Substitutions in a minibinder against HNS binding protein

The target, HNS binding protein: MAMTKRMRVSFSLGAVLSTEDVDHFKKSLCKLSRKVLNGENTTGLERKMVEVGATEGLEAVVELVIKKGIVDGLKEDLSSYADKPSFGDFRVEFKQ

The starting minibinder, 67 residues long: HLSIAEQRKILANAFFDAADEWLEAGGDEEKKRAAAERMESALAKLRAIGSYKFAKTMAGFMKNLTN

Backbone model:
Amino acid sequence: MAMTKRMRVSFSLGAVLSTEDVDHFKKSLCKLSRKVLNGENTTGLERKMVEVGATEGLEAVVELVIKKGIVDGLKEDLSSYADKPSFGDFRVEFKQ
Amino acid sequence: HLSIAEQRKILANAFFDAADEWLEAGGDEEKKRAAAERMESALAKLRAIGSYKFAKTMAGFMKNLTN
Repeated sequence: MAMTKRMRVSFSLGAVLSTEDVDHFKKSLCKLSRKVLNGENTTGLERKMVEVGATEGLEAVVELVIKKGIVDGLKEDLSSYADKPSFGDFRVEFKQ
Repeated sequence: HLSIAEQRKILANAFFDAADEWLEAGGDEEKKRAAAERMESALAKLRAIGSYKFAKTMAGFMKNLTN
């Protein structure tokens, strides 16, 4: 007999980027920006990163990347616990 | 006889070459100033060939990179 369970999970997370991590991210974003603006084949996320970096700044790009990484990682890990998992919208809020 | 698209690509690469130099300059303020000047020169040339939207995007990147 099949069973369906629905749940909501919430937790808080902290992360620190060193000065070296930030410098590496700036260099990576510069390389990515060159790729996108020269019309090379890129993903939707990569194009969004460049747009956000130019209009909102580096911190907003970092938040975008962290959110994507957490959401994708959670989907992958949680999918190992059920056949045919279904996920609602992931909600991530950044605090200052 | 370079097309506008080809000129844009050359100028974009010149801009990003200068941006890389800015990032690699470390504490060398003269190297940073020279790189920033070259980024601005590329932006001015992009505007001169009519690539205004492209130049605006790159100027935003430069502002966020250097400040």

The site is mostly helical. One stretch of the target presents Lys26, Lys27, Leu29, Cys30, Ser33, Arg34, Leu37 and Asn38, and another adds Val50, Gly53, Ala54, Leu58 and the loop residue Gly57. Every structure and every judgment of binding here comes from computation, not experiment.

On helix 1 of the starting binder, Asn13 hydrogen-bonds to target Arg34 and Asn38, Asp17 and Asp20 form salt bridges with that arginine, and Glu24 pairs with target Lys27. Binder Phe16 and Leu23 lie against the same stretch. On binder helix 3, Phe54, Thr57 and Met58 gather around target Leu37, Phe61 covers target Leu29, Cys30 and Ser33, and Asn64 hydrogen-bonds to the target backbone. Each design below is made from the current lead, meaning the best design so far.

Upon F16Q, the complex is predicted to form less readily, so the starting design remains the lead. Binder Phe16 rests against target Ser33, Arg34 and Leu37, and with glutamine the binder cannot be placed reliably. A flexible amide is probably a poor replacement for a ring that covers a leucine and the aliphatic stem of an arginine.

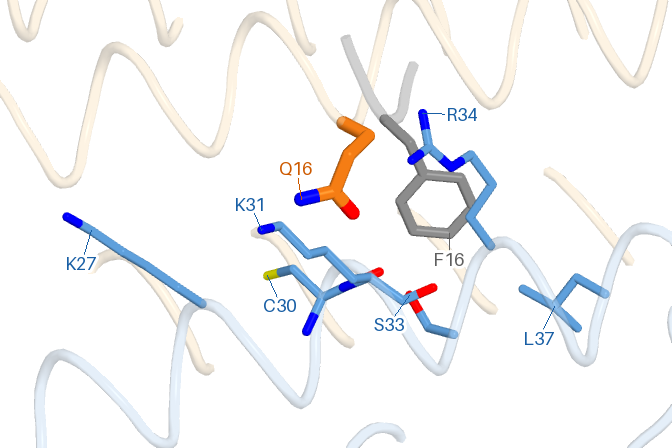
F16Q, with the old side chain in gray, the new one in orange, and target residues including Ser33, Arg34 and Leu37 in blue. Each close-up shows one of several predicted models, with close polar atoms joined by dashes; a bond that most other predictions lack is treated as absent in the text.

The N13D design is predicted to outperform the current lead, and it takes over. Binder Asp13 keeps the hydrogen bond to target Asn38 and turns the one to target Arg34 into a salt bridge. Aspartate has nearly the shape of asparagine, so the gain likely comes from putting a negative charge where the geometry already suits the arginine.

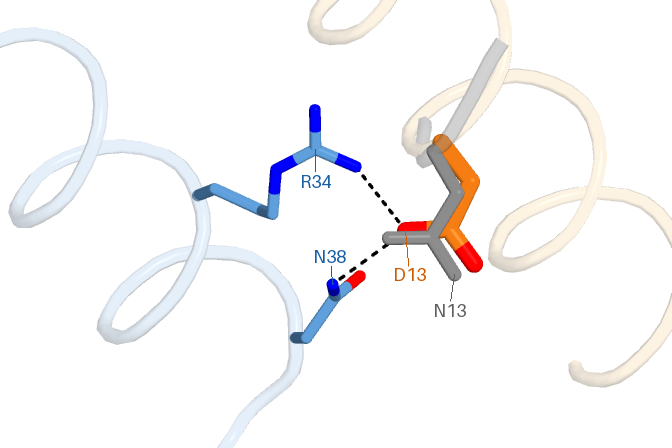
N13D beside target Arg34 and Asn38.

Next to the current lead, which now carries Asp13, the F16Q variant is predicted to bind far worse. The ring that lay over target Ser33, Arg34 and Leu37 is gone, and again no dependable bound arrangement emerges. The new salt bridge apparently cannot make up for it, and Phe16 stays.

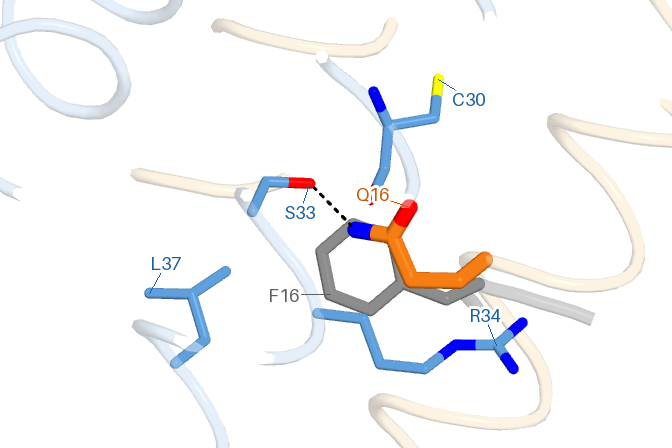
F16Q with target Cys30, Ser33, Arg34 and Leu37.

Relative to the current lead, L65W gives a poorer predicted binder and is dropped. Leu65, on binder helix 3, has no persistent target contact, whereas tryptophan reaches target Lys26, Leu29 and Cys30. Meanwhile, binder Phe61 trades target Leu29 and Cys30 for Ser33 and Val50. The indole may be competing with its neighbor for the same surface.

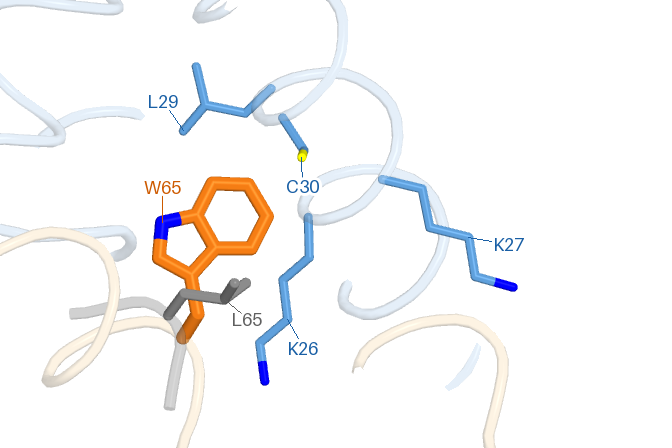
L65W with target Lys26, Lys27, Leu29 and Cys30.

With E24N, the complex is expected to form about as readily, and the lead is unchanged. The salt bridge from binder Glu24 to target Lys27 becomes a hydrogen bond. Elsewhere, binder Phe61 gains contact with target Ser33, and binder Met58 loses target Leu37. A neutral partner seems adequate for this lysine, perhaps because water weakens an exposed charge pair.

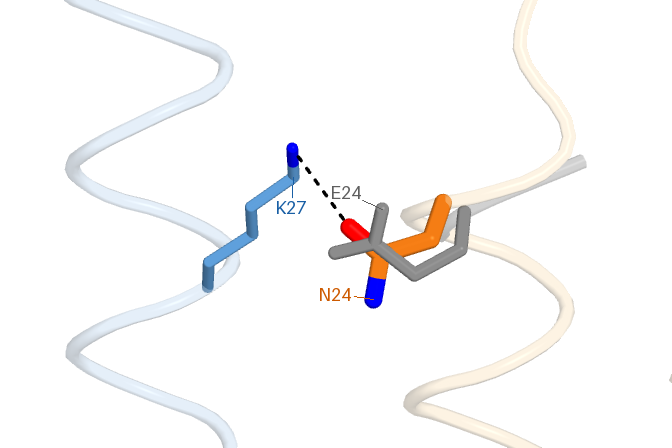
E24N beside target Lys27.

The pair D13H and E24Q is computed to underperform the current lead by a wide margin, and neither is kept. It removes the binder carboxylates at these positions, which paired with target Arg34 and Lys27, and leaves the binding mode uncertain. Since an amide was tolerated at position 24, histidine is the likelier culprit, but this design does not separate the two.

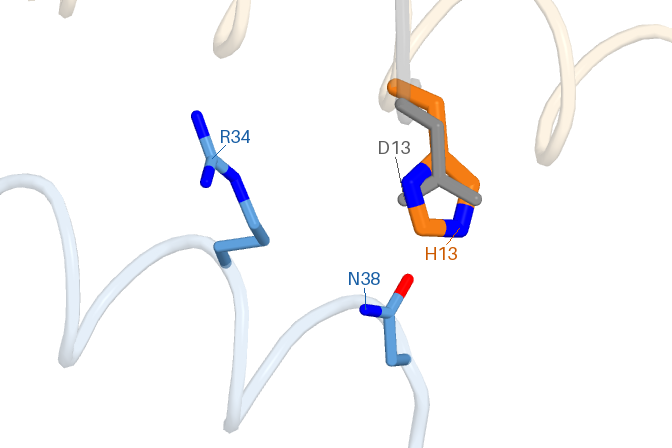
D13H beside target Arg34 and Asn38.

Compared with the current lead, the L65K variant is predicted to bind far worse, so leucine stays. Binder Leu65 has no stable contact to lose, and the lysine variant gives no trustworthy complex to inspect. Repulsion from nearby target Lys26 is plausible, though the contacts do not establish it.

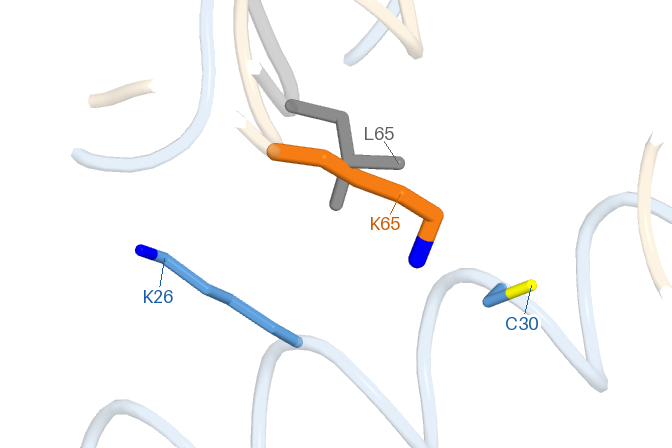
L65K with target Lys26 and Cys30.

F16T makes a much poorer predicted binder than the current lead and is set aside. Threonine is short and polar, unlikely to span target Ser33, Arg34 and Leu37 as the phenyl ring does, and its beta branch is unfavorable in a helix. As with glutamine, the binder finds no convincing placement, suggesting that position 16 needs a large nonpolar surface.

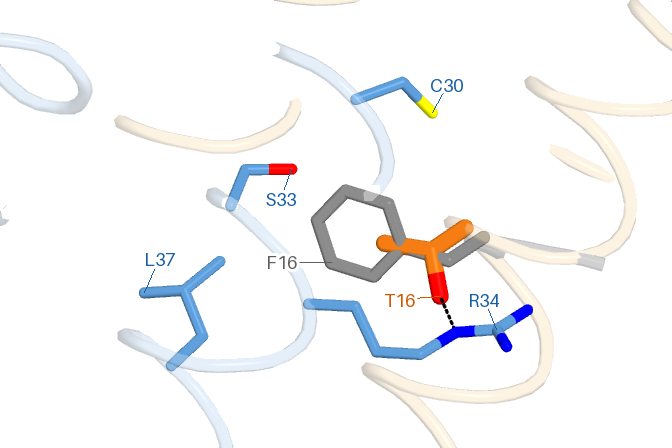
F16T with target Cys30, Ser33, Arg34 and Leu37.

Upon L65M, the modelled complex forms about as readily, and the lead keeps leucine. Methionine touches target Lys26, where binder Leu65 made no lasting contact. A flexible hydrophobic chain of similar size seems acceptable here, but the added contact brings no clear benefit.

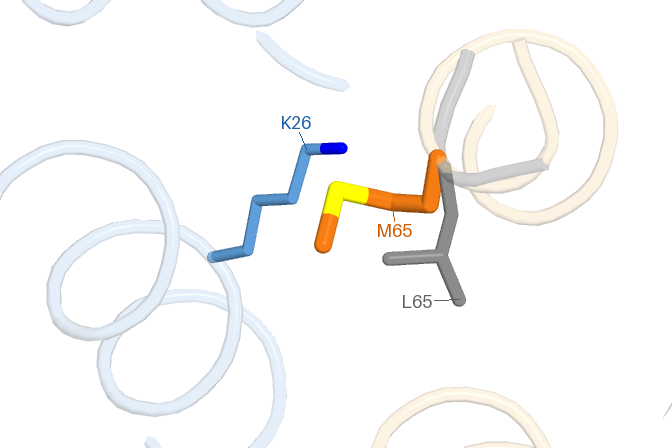
L65M beside target Lys26.

The E24K design is predicted to underperform the current lead and is not carried forward. The salt bridge to target Lys27 disappears, and binder Lys24 finds no regular partner. Glutamate and asparagine can both accept a hydrogen bond from a lysine, while another lysine cannot and probably repels it.

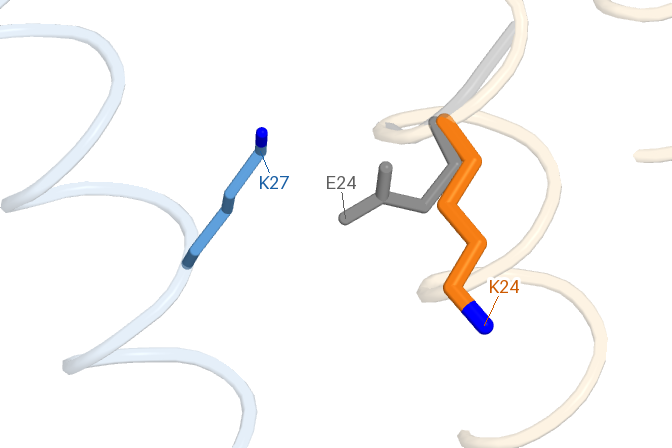
E24K beside target Lys27.

Next to the current lead, the K9L variant is expected to bind worse, so Lys9 is retained. This residue on binder helix 1 only grazes target Asn38, yet with leucine the binder's position on the target becomes uncertain. So slight a contact does not explain the result.

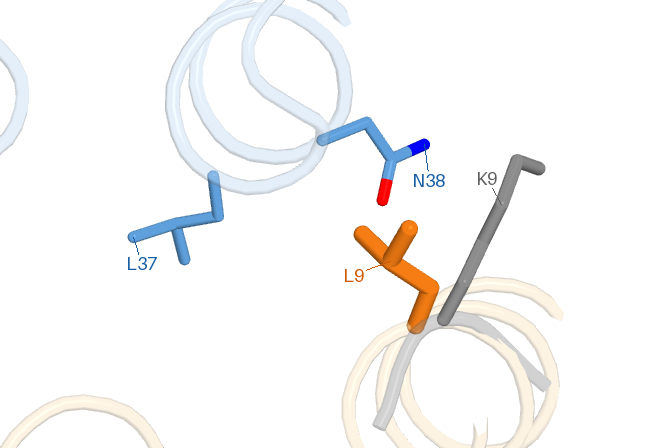
K9L with target Leu37 and Asn38.

Relative to the current lead, L23V yields a poorer binder in the prediction and is discarded. Binder Leu23 nestles against target Lys26, Lys27 and Cys30, while the valine variant has no well-defined bound structure. Valine may be too short to reach the cysteine and the lysine stems, and it is also less suited to a helix.

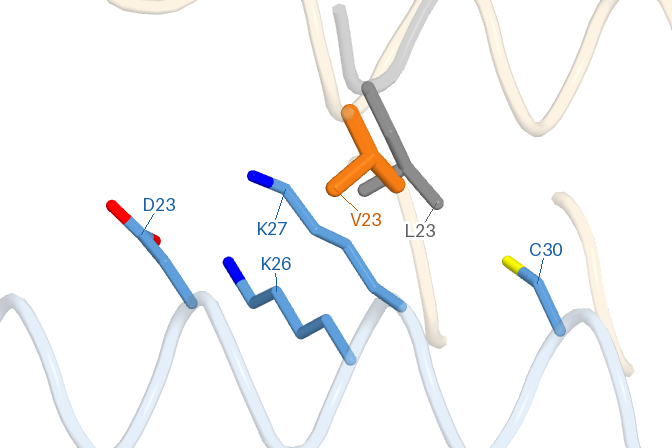
L23V with target Asp23, Lys26, Lys27 and Cys30.

After E24D, the complex is predicted to form about as readily, leaving the lead as it is. Binder Asp24 preserves the salt bridge to target Lys27 despite being a methylene shorter than glutamate. The flexible lysine presumably absorbs the difference.

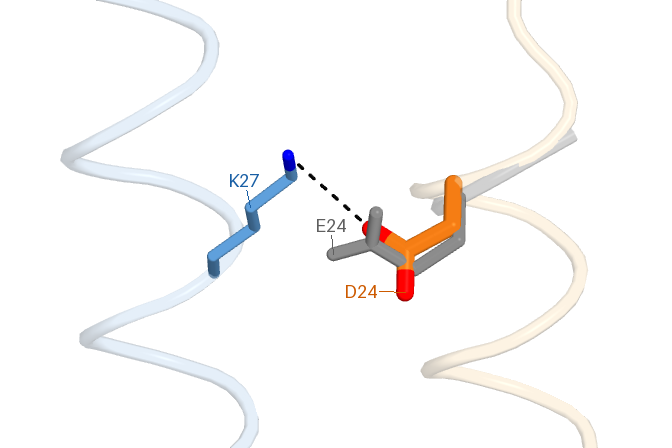
E24D beside target Lys27.

Together, A19L and E24N are predicted to outperform the current lead, and both are carried forward. On binder helix 1, Ala19 hardly reaches target Cys30, whereas leucine sits against it. Binder Asn24 replaces the salt bridge to target Lys27 with a hydrogen bond and packing. Elsewhere, binder Asp20 loses its salt bridge to target Arg34, and binder Phe61 leaves target Cys30 while gaining Ser33, Val50 and Gly53. Because E24N alone made little difference, better coverage of the cysteine by Leu19 is a reasonable explanation, but A19L is not tested alone and the two may cooperate.

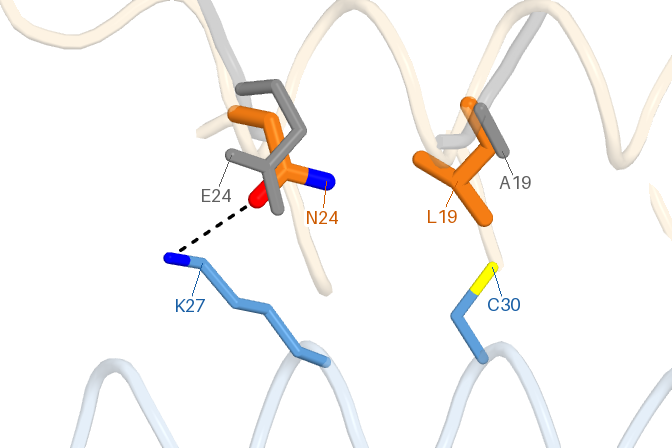
A19L and E24N with target Lys27 and Cys30.

Beside this new lead, the L65F variant is computed to bind far worse and is dropped. Binder Leu65 now touches target Leu58. Phenylalanine keeps that contact and adds target Lys26 and Leu29, while binder Asn24 loses its packing against target Lys27. These changes hardly account for so large a loss, though the tryptophan result also suggests that a rigid ring fits poorly here.

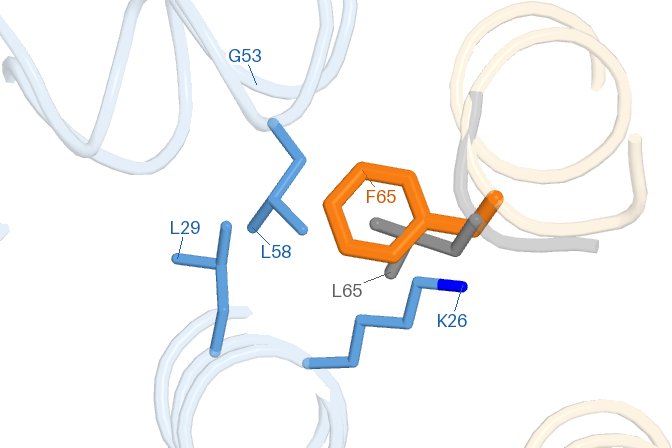
L65F with target Lys26, Leu29, Gly53 and Leu58.

Relative to the current lead, F61Q makes a better predicted binder, which becomes the lead. Phe61, on binder helix 3, lies against target Leu29, Ser33, Val50, Gly53 and Ala54. Glutamine stays against Gly53 and Ala54 and forms hydrogen bonds to Ser33 and the backbone of Val50. Binder Leu65 also moves from target Leu58 to Lys26. The amide likely helps by satisfying polar groups that a phenyl ring can only cover.

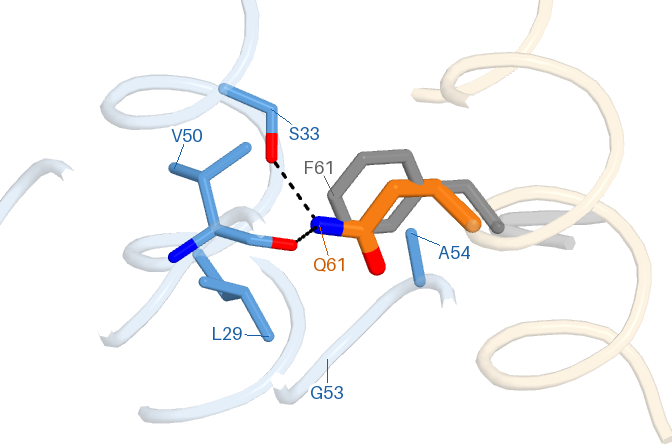
F61Q with target Leu29, Ser33, Val50, Gly53 and Ala54.

Upon A12I, the complex is predicted to form more readily, and the substitution is kept. Ala12, on binder helix 1, only brushes target Asn38, whereas isoleucine reaches target Leu37. It probably extends the largely nonpolar cluster that binder Phe16, Phe54, Thr57 and Met58 form around that leucine.

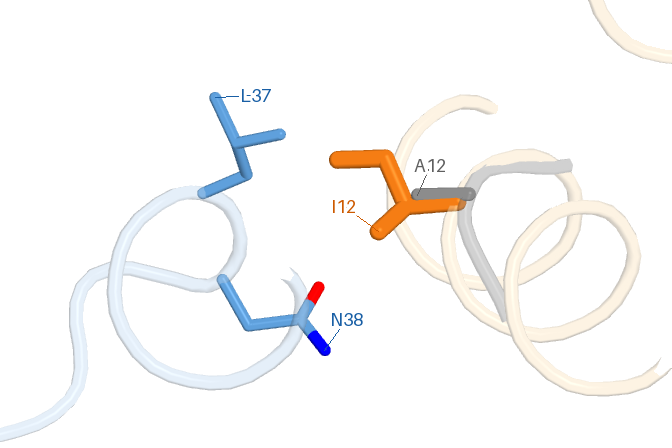
A12I with target Leu37 and Asn38.

The best design overall carries A12I, N13D, A19L, E24N and F61Q. It is predicted to bind far better than the start, with a confidently modelled interface. Its sequence is: HLSIAEQRKILIDAFFDALDEWLNAGGDEEKKRAAAERMESALAKLRAIGSYKFAKTMAGQMKNLTN

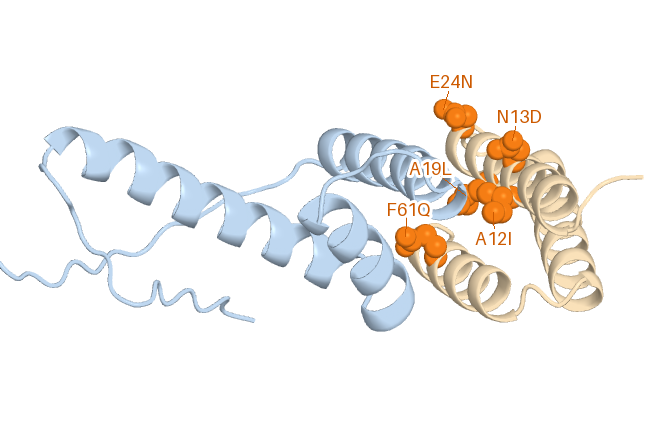
The whole final complex, with the target in pale blue, the binder in pale orange and the side chains that differ from the start as orange spheres.

For this target, the predictions favor nonpolar coverage of Cys30 and Leu37. Binder helix 1 supplies it with an aromatic ring at 16, isoleucine at 12 and leucine at 23, along with leucine at 19, which is supported only in combination with Asn24. On helix 3, binder Phe54, Thr57 and Met58 complete the patch.

They also favor well-matched polar partners. Carboxylates at binder positions 13 and 17 face target Arg34, while position 24 can meet target Lys27 with either an acid or asparagine. Amides at binder positions 61 and 64 suit target Ser33 and the accessible backbone from Val50 to Leu58. Binder position 65 does best with leucine or methionine.

The predictions disfavor polar replacements for binder Phe16, shortening Leu23 to valine, replacing Lys9 with leucine, and placing lysine at 24 or 65, near the target's own lysines. Aromatic rings at 65 are also best avoided, since they touch more of the target yet weaken predicted binding.